# Antibody variants against a cyanobacterial S1 motif protein

The target is an S1 motif domain-containing protein from Cyanobacteriota.

Target sequence: MSDLIQEMSDPFWNQVKSTYRLGELIHGKVEHHAPFGIFVDISDERVRGLVQITDFVDRGDMTPEMYPDIGSPIGAVVIGYIEDDRNQIWLSVKPSVLQKALVRLKISATSEQS

Starting antibody Fv, numbered sequentially along each chain: VH: QVQLVQSGAEVKKPGASVKVSCKASGYTFTRHPMHWVRQAPGQGLEWMGRILPVNGDTKYAPRLQDRVTMTRDTSTSTVYMELSSLRSEDTAVYYCARPREQNLWPTGSLAYWGQGTTVTVSS VL: DVVMTQSPLSLPVTLGQPASISCKSSQSLVDKYGNRFLNWFQQRPGQSPRRLIYKVSKRSSGVPDRFSGSGSGTDFTLKISRVEAEDVGVYYCMQTLETPLTFGQGTRLEIK

Folding the sequences together gives this model.
């Protein structure tokens, strides 16, 4: 509870979370490969995006050899924030998560037109 | 509730090996790394390495990498640290520790600690 | 490896008085994103370490507000505004910039 209260009152994180909302599809470029995932350049000097190795596929195993190439464009969904050590936007490219985000975009676009 | 419960004290002779366990509960075992830190009597803290329970990936402190092995058993939510070719200077309390958030990066701020396991190496 | 140097190593303090502990790193603990990789731990006699401060100045859950952290670059300070009897123990700084994680030597706080 106290850690959550501190995070909610943090001006830096308040601003970052309002820019990158949970469930939002965002776009960037693959910046770096690591054994635990890939870093995504989201054109923000404050934070990096991270797709952890556990957030690529719904089933089966993911290995670093299967990562998209450095420099490649990538669309990913914000599934959380990593605030305890390195300030990172926690991203997912799981097909199930991407599909859910795309459905949300269709609903939002329809509501705005009405 | 996050709990890290370690195995009991060990007494070993030089040249032997020791295997310390750390049983995790109160969270999803495979979504957090586990670190090991040791403390010799009257001395400071030394990071030994960490393991990713999801796939068994490890990163060890260079000073210990020839002698330390970390493993895990996902069916029992337990990580193990084994130190071989023991010397008297390996006498220490050995701690497992976990970061608060899901961050698989090899570095992290250690929010939760086990109770410690005393290992004594004497001839 | 990042070398962490604490001072003083021994700190006798009168109850109710402030205490200050210095930690210096051999390289900057701030990256290009502004992340700050300095932590403070407390170890009471016979107990496991307890995280007090992370990101230089953020208090962990349950840590009293008499504990505060500050600093930048390579110079960091832990302050206790009014020392209480329960504060007796050893205090460690730790960096998380790179592996191996490294700790300062420790500062033993005692009531005199």
């Amino acid at each position: 509870m106290s850690d959550l209260i501190q995070e909610m009152s943090d001006p830096f994180w308040n601003q970052v979370k309002s820019t990158y909302r949970l469930g939002e599809l965002i776009h960037g470029k693959v910046e770096h490969h690591a054994p635990f995932g890939i870093f995504v350049d989201i054109s923000d000097e404050r934070v990096r995006g991270l797709v952890q190795i556990t957030d690529f596929v719904d089933r089966g195993d993911m290995t670093p050899e299967m990562y998209p190439d450095i420099g490649s464009p990538i669309g990913a969904v914000v599934i959380g924030y990593i605030e305890d050590d390195r300030n990172q936007i926690w991203l997912s490219v799981k097909p199930s998560v991407l599909q859910k985000a795309l459905v949300r975009l269709k609903i939002s676009a329809t509501s705005e037109q009405s | 509730q996050v709990q890290l419960v370690q195995s009991g004290a060990e007494v070993k002779k030089p040249g032997a090996s020791v295997k310390v366990s750390c049983k995790a509960s109160g969270y999803t075992f495979t979504r957090h790394p586990m670190h090991w830190v040791r403390q010799a009597p009257g001395q400071g803290l030394e990071w030994m390495g960490r393991i990713l329970p999801v796939n068994g990936d490890t990163k060890y402190a260079p000073r210990l990498q020839d002698r330390v092995t970390m493993t895990r058993d996902t069916s029992t939510s337990t990580v193990y640290m084994e130190l071989s070719s023991l010397r008297s200077e390996d006498t220490a309390v050995y701690y497992c520790a976990r970061p608060r958030e899901q961050n698989l990066w090899p570095t992290g701020s250690l929010a939760y600690w086990g109770q410690g396991t005393t290992v004594t190496v004497s001839s | 490896d990042v070398v962490m140097t604490q001072s003083p190593l021994s700190l006798p303090v009168t109850l109710g008085q402030p205490a200050s502990i210095s930690c210096k790193s051999s390289q900057s603990l701030v990256d290009k994103y502004g992340n700050r990789f300095l932590n403070w731990f407390q170890q009471r006699p016979g107990q496991s370490p307890r995280r007090l401060i992370y990101k230089v100045s953020k208090r962990s859950s349950g840590v009293p507000d008499r504990f505060s952290g500050s600093g930048s670059g390579t110079d960091f300070t832990l302050k206790i505004s009014r020392v209480e009897a329960e504060d007796v123990g050893v205090y460690y700084c730790m960096q998380t910039l790179e592996t191996p994680l490294t700790f300062g030597q420790g500062t033993r706080l005692e009531i005199k």

All structures and binding effects described here are computed by a model rather than measured.

## The CDR-H3 loop

The first mutant carries VH Glu101→Phe. The glutamate lies against target Ile82, Glu83 and Asp84 and hydrogen-bonds to the backbone of the latter two. Predicted binding is weaker, so the starting design remains the baseline. The model cannot place this mutant reliably, but a phenyl ring cannot form those hydrogen bonds, which may explain the loss.

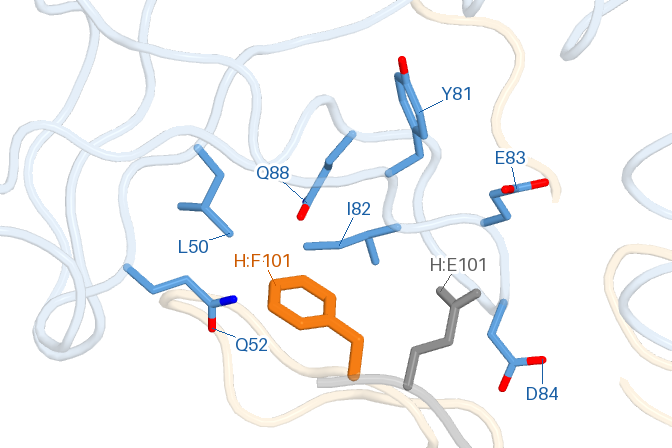
VH Glu101→Phe overlaid on the baseline pose near target Ile82, Glu83 and Asp84, with the old side chain gray, the new one orange and target residues blue. Only one of the repeated predictions is pictured each time, with dashes for its possible hydrogen bonds; some don't hold up in repeat predictions, and the text doesn't count them.

VH Trp105→Gln replaces a ring that touches target Phe36, Phe39, Arg86 and Gln88. Predicted affinity increases sharply, and this mutant becomes the baseline. Glutamine stays against Phe36 and adds a hydrogen bond to Gln88. Despite its aromatic residues, the site seems to suit a slimmer side chain with a polar tip.

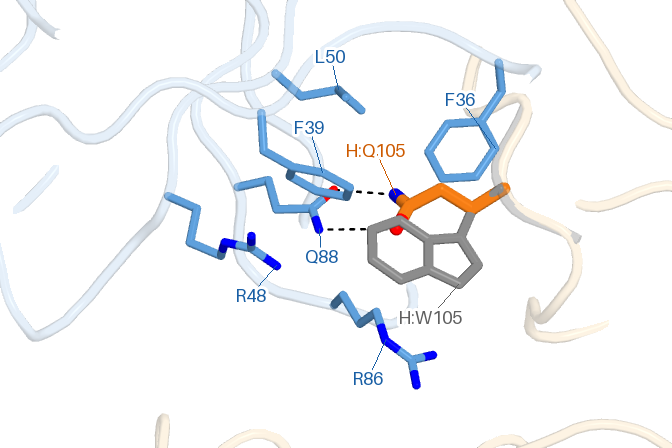
VH Trp105→Gln beside target Phe36, Phe39, Arg86 and Gln88.

VH Gln105→Ile then exchanges that glutamine, with its contacts to target Phe36 and Gln88, for a branched hydrocarbon. Predicted binding is much weaker, and glutamine stays. No dependable structure emerges, although isoleucine's inability to hydrogen-bond to Gln88 is a plausible cause.

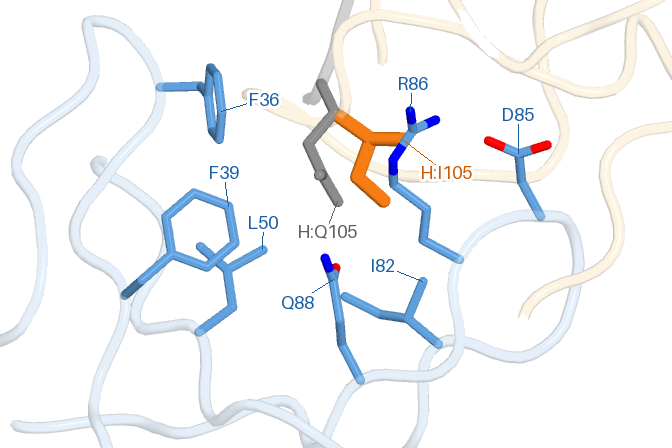
VH Gln105→Ile overlaid on the baseline pose near target Phe36, Phe39 and Gln88.

VH Ser109→His enlarges a residue that only grazes target Asp84 and Asp85. Predicted affinity is essentially unchanged, so serine is retained. Histidine rests against both aspartates and bonds to the Asp84 backbone, but VH Glu101 now sits near the like charge of Asp84. These effects may cancel.

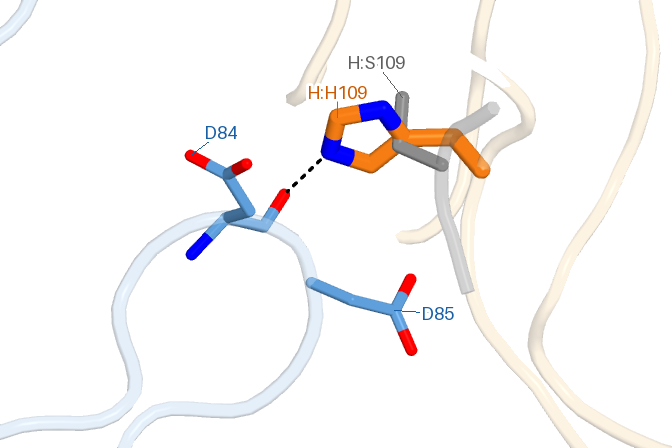
VH Ser109→His beside target Asp84 and Asp85.

## Around the target's Glu83–Asn87 loop

In CDR-L1, VL Phe37→Tyr adds a hydroxyl to a ring lying against target Asp85 and Arg86. The swap is disfavored by the calculation. Tyrosine keeps both contacts, but VH Glu101 loses its hydrogen bonds to the target backbone. The extra bulk or polarity may disturb how the target loop sits between the two chains.

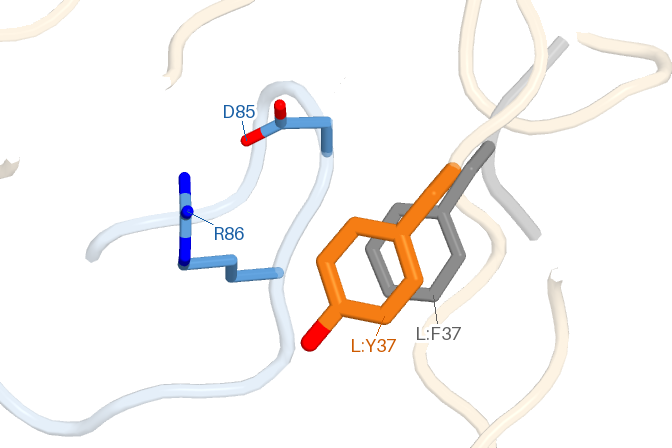
VL Phe37→Tyr beside target Asp85 and Arg86.

VL Lys55→Leu alters CDR-L2, where the lysine runs along target Glu83, Asp84 and Asp85 and hydrogen-bonds to Asn87 and the Glu83 backbone. Predicted affinity is lower. Leucine still touches the aspartates but makes neither hydrogen bond. This acidic stretch probably prefers a positively charged donor to a hydrocarbon.

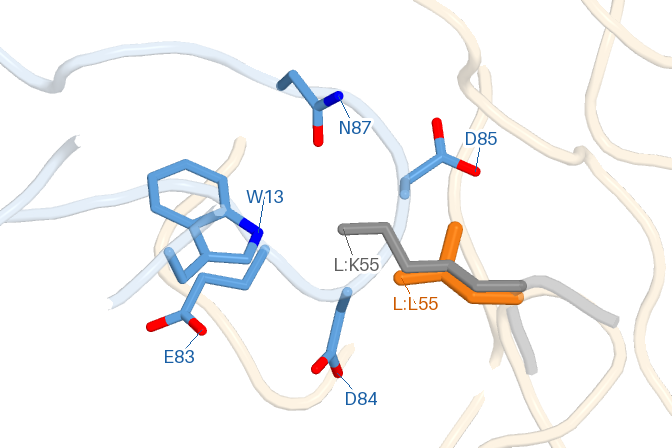
VL Lys55→Leu among target Glu83, Asp84, Asp85 and Asn87.

In CDR-H3, VH Thr107→Trp replaces a small residue that hydrogen-bonds to target Arg86. The result is a large predicted loss. The mutant's placement is uncertain, so its contacts offer no explanation, but removing the hydroxyl and forcing in an indole could both be costly.

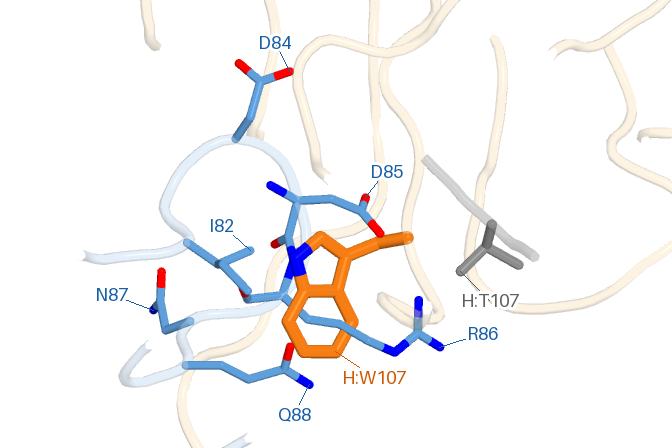
VH Thr107→Trp overlaid on the baseline pose near target Asp85, Arg86 and Asn87.

VH Glu101→Asn puts a shorter, neutral side chain in place of the glutamate that bonds to the backbone of target Glu83 and Asp84. Predicted affinity decreases. Asparagine merely leans on Asp84, without the hydrogen bonds. Together with the phenylalanine mutant, this suggests that glutamate's reach and bonding outweigh any repulsion from the target's acids.

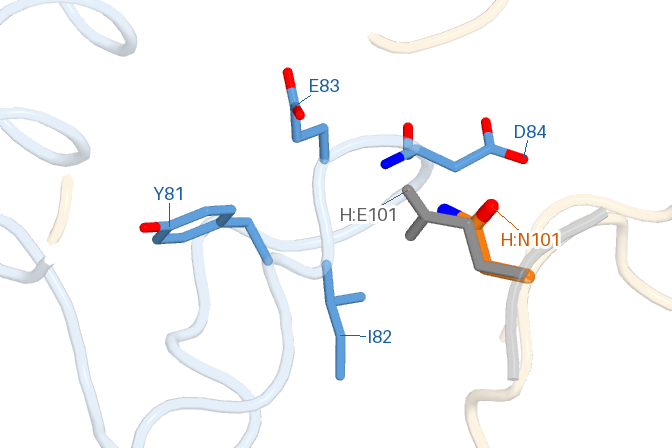
VH Glu101→Asn beside target Ile82, Glu83 and Asp84.

VL Lys55→Pro revisits the lysine bonded to target Asn87 and the Glu83 backbone. The calculation strongly disfavors it. Proline touches only target Asp85, and VL Leu97 loses its backbone hydrogen bond to target Arg86. Like the leucine swap, this one removes a charged donor, and proline may also distort CDR-L2.

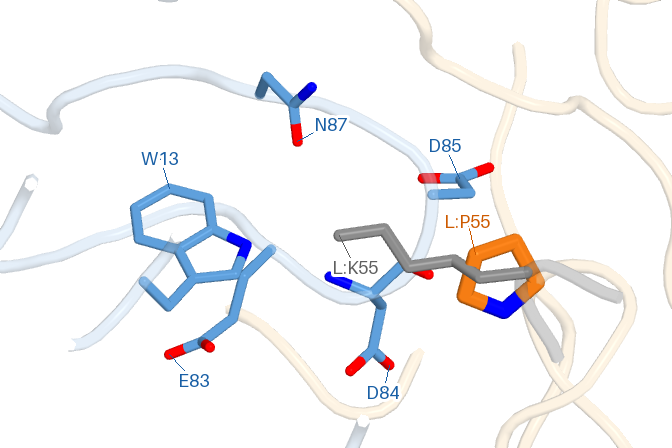
VL Lys55→Pro among target Glu83, Asp84, Asp85 and Asn87.

## CDR-H2 beside target Thr54

On a baseline that still carries only VH Trp105→Gln, VH Val54→Phe enlarges a residue touching target Thr54. Predicted binding is about the same, and valine stays. The ring also reaches target Ile53, while target Arg86 gains a hydrogen bond to VH Gln105 and loses those to the backbone of VL Thr96 and Leu97. The exchange appears roughly even.

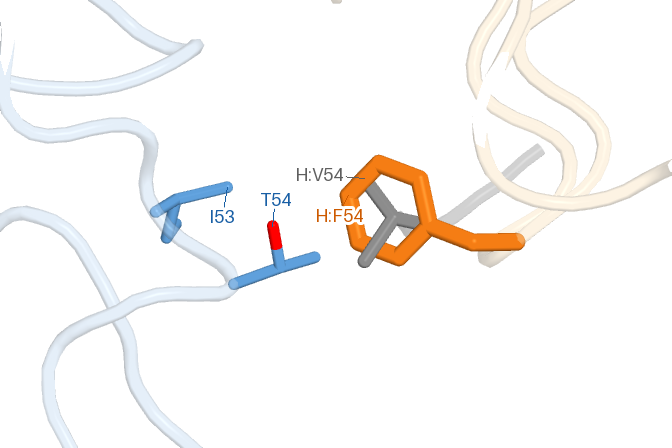
VH Val54→Phe beside target Ile53 and Thr54.

## Both chains at target Asp85 and Arg86

VH Gly108→Thr adds a side chain where CDR-H3 makes only glancing contact with target Asp85. Predicted binding is stronger, and the swap joins the baseline. Threonine settles against Asp85, and the backbone of VH Thr107 gains a hydrogen bond to target Arg86. This closer fit seems to outweigh the Asp85 contacts that VL Phe37 and Thr96 give up.

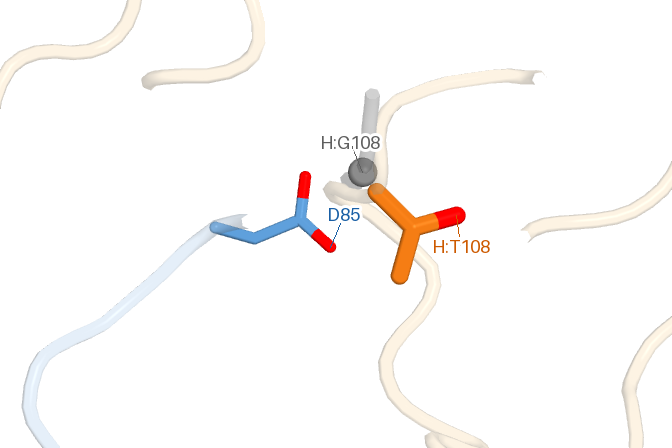
VH Gly108→Thr beside target Asp85.

VL Phe37→Leu replaces a ring that now touches only target Arg86. It brings a predicted gain and is carried forward. Leucine keeps that contact, while VL Asp31 gains a salt bridge to Arg86, VL Tyr33 a hydrogen bond to target Arg48, and VL Lys55 a contact with target Asp85. A smaller side chain may let these neighbors close in, consistent with the predicted loss for tyrosine on the earlier baseline.

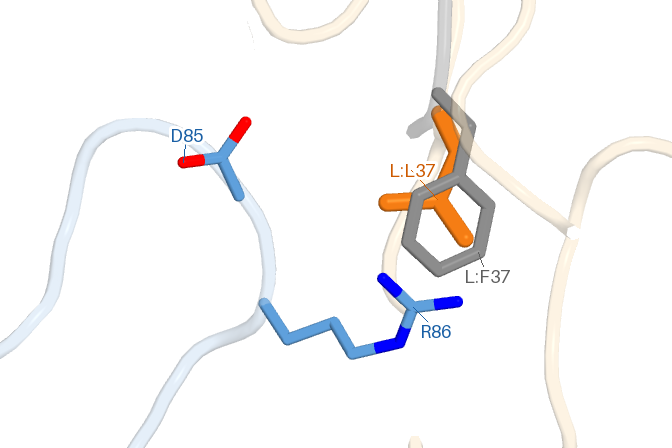
VL Phe37→Leu beside target Asp85 and Arg86.

## The heavy chain at target Phe36 and Gln52

VH Gln105→Glu puts a charge on the residue that now touches target Phe36 and Leu50 and bonds to Gln88. Predicted affinity holds roughly steady, so glutamine is retained. Glutamate loses the Leu50 contact but keeps the others. This supports the idea that shape and hydrogen bonding matter more here than charge.

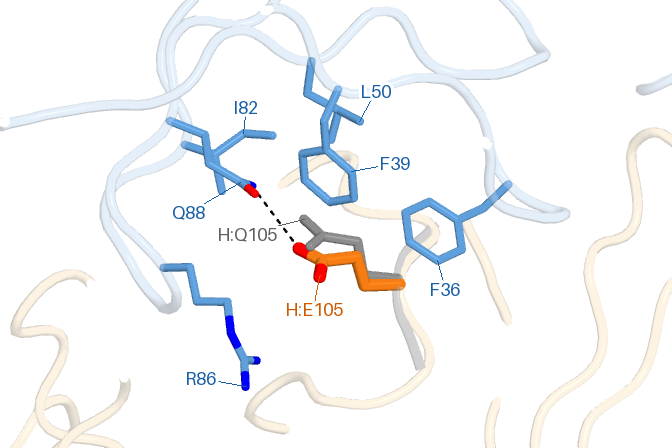
VH Gln105→Glu among target Phe36, Leu50 and Gln88.

In CDR-H2, VH Leu52→His changes another residue resting on target Phe36. Predicted affinity is lower, and leucine stays. Histidine finds no lasting contact, and hydrogen bonds disappear between VH Asn103 and target Asp85 and between VL Asn35 and target Asn87. The leucine's hydrophobic contact may help steady the wider interface.

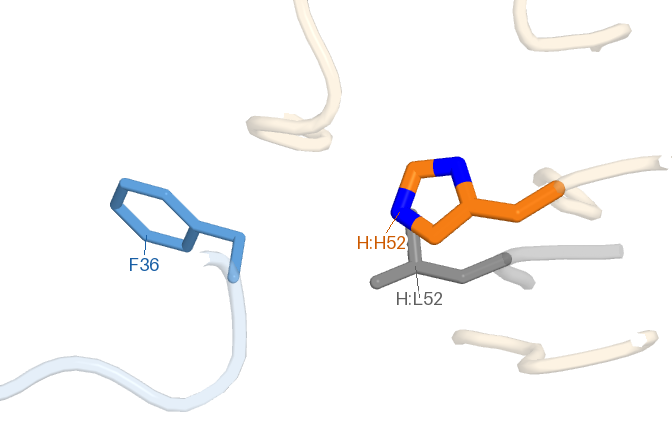
VH Leu52→His beside target Phe36.

VH Gln102→Ala trims a CDR-H3 residue that touches target Trp90, bonds to target Thr54 through its side chain, and bonds to target Gln52 through its backbone. Predicted binding shows no clear change, and the swap is not kept. Alanine preserves everything except the Thr54 bond, which therefore seems to contribute little.

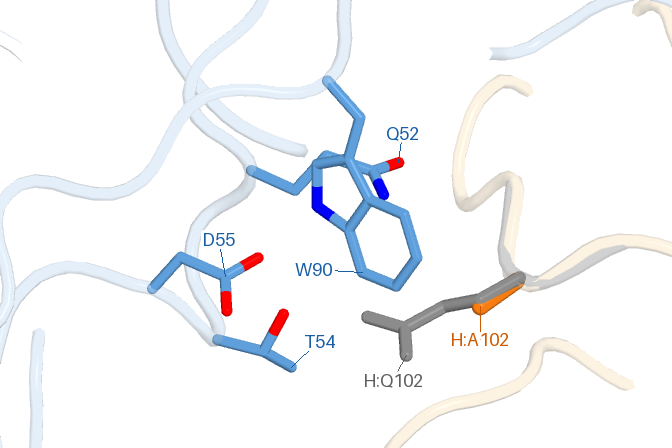
VH Gln102→Ala among target Gln52, Thr54 and Trp90.

## The interface as a whole

The highest-ranked design combines VH Trp105→Gln, VH Gly108→Thr and VL Phe37→Leu. Its predicted binding is much stronger than that of the starting design, and its interface is modelled with confidence.

Final sequence: VH: QVQLVQSGAEVKKPGASVKVSCKASGYTFTRHPMHWVRQAPGQGLEWMGRILPVNGDTKYAPRLQDRVTMTRDTSTSTVYMELSSLRSEDTAVYYCARPREQNLQPTTSLAYWGQGTTVTVSS VL: DVVMTQSPLSLPVTLGQPASISCKSSQSLVDKYGNRLLNWFQQRPGQSPRRLIYKVSKRSSGVPDRFSGSGSGTDFTLKISRVEAEDVGVYYCMQTLETPLTFGQGTRLEIK

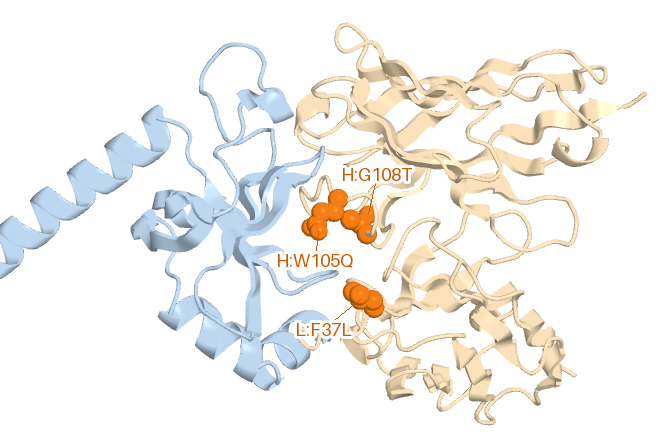
The final complex, with the target pale blue, the antibody pale orange, and the side chains of VH Gln105, VH Thr108 and VL Leu37 as orange spheres.

The predictions favor a binder that holds the target's Glu83–Asn87 loop with both chains, largely through polar groups. VH Glu101 supplies a long side chain that bonds to the loop's backbone, VL Lys55 a positively charged donor, and VH Thr107 a small hydroxyl partner for target Arg86. Compact packing completes the fit, with threonine preferred to glycine at VH 108 and leucine to an aromatic ring at VL 37.

Beside target Phe36, the calculation favors hydrophobic leucine at VH 52, and at VH 105 a glutamine or glutamate that can bond to target Gln88. VH 54, 102 and 109 tolerate the swaps tried without clear benefit. The predictions argue against hydrophobic residues at VH 105, tryptophan at VH 107, histidine at VH 52, and swaps that sacrifice the hydrogen bonds of VH Glu101 or VL Lys55, especially proline in place of the lysine.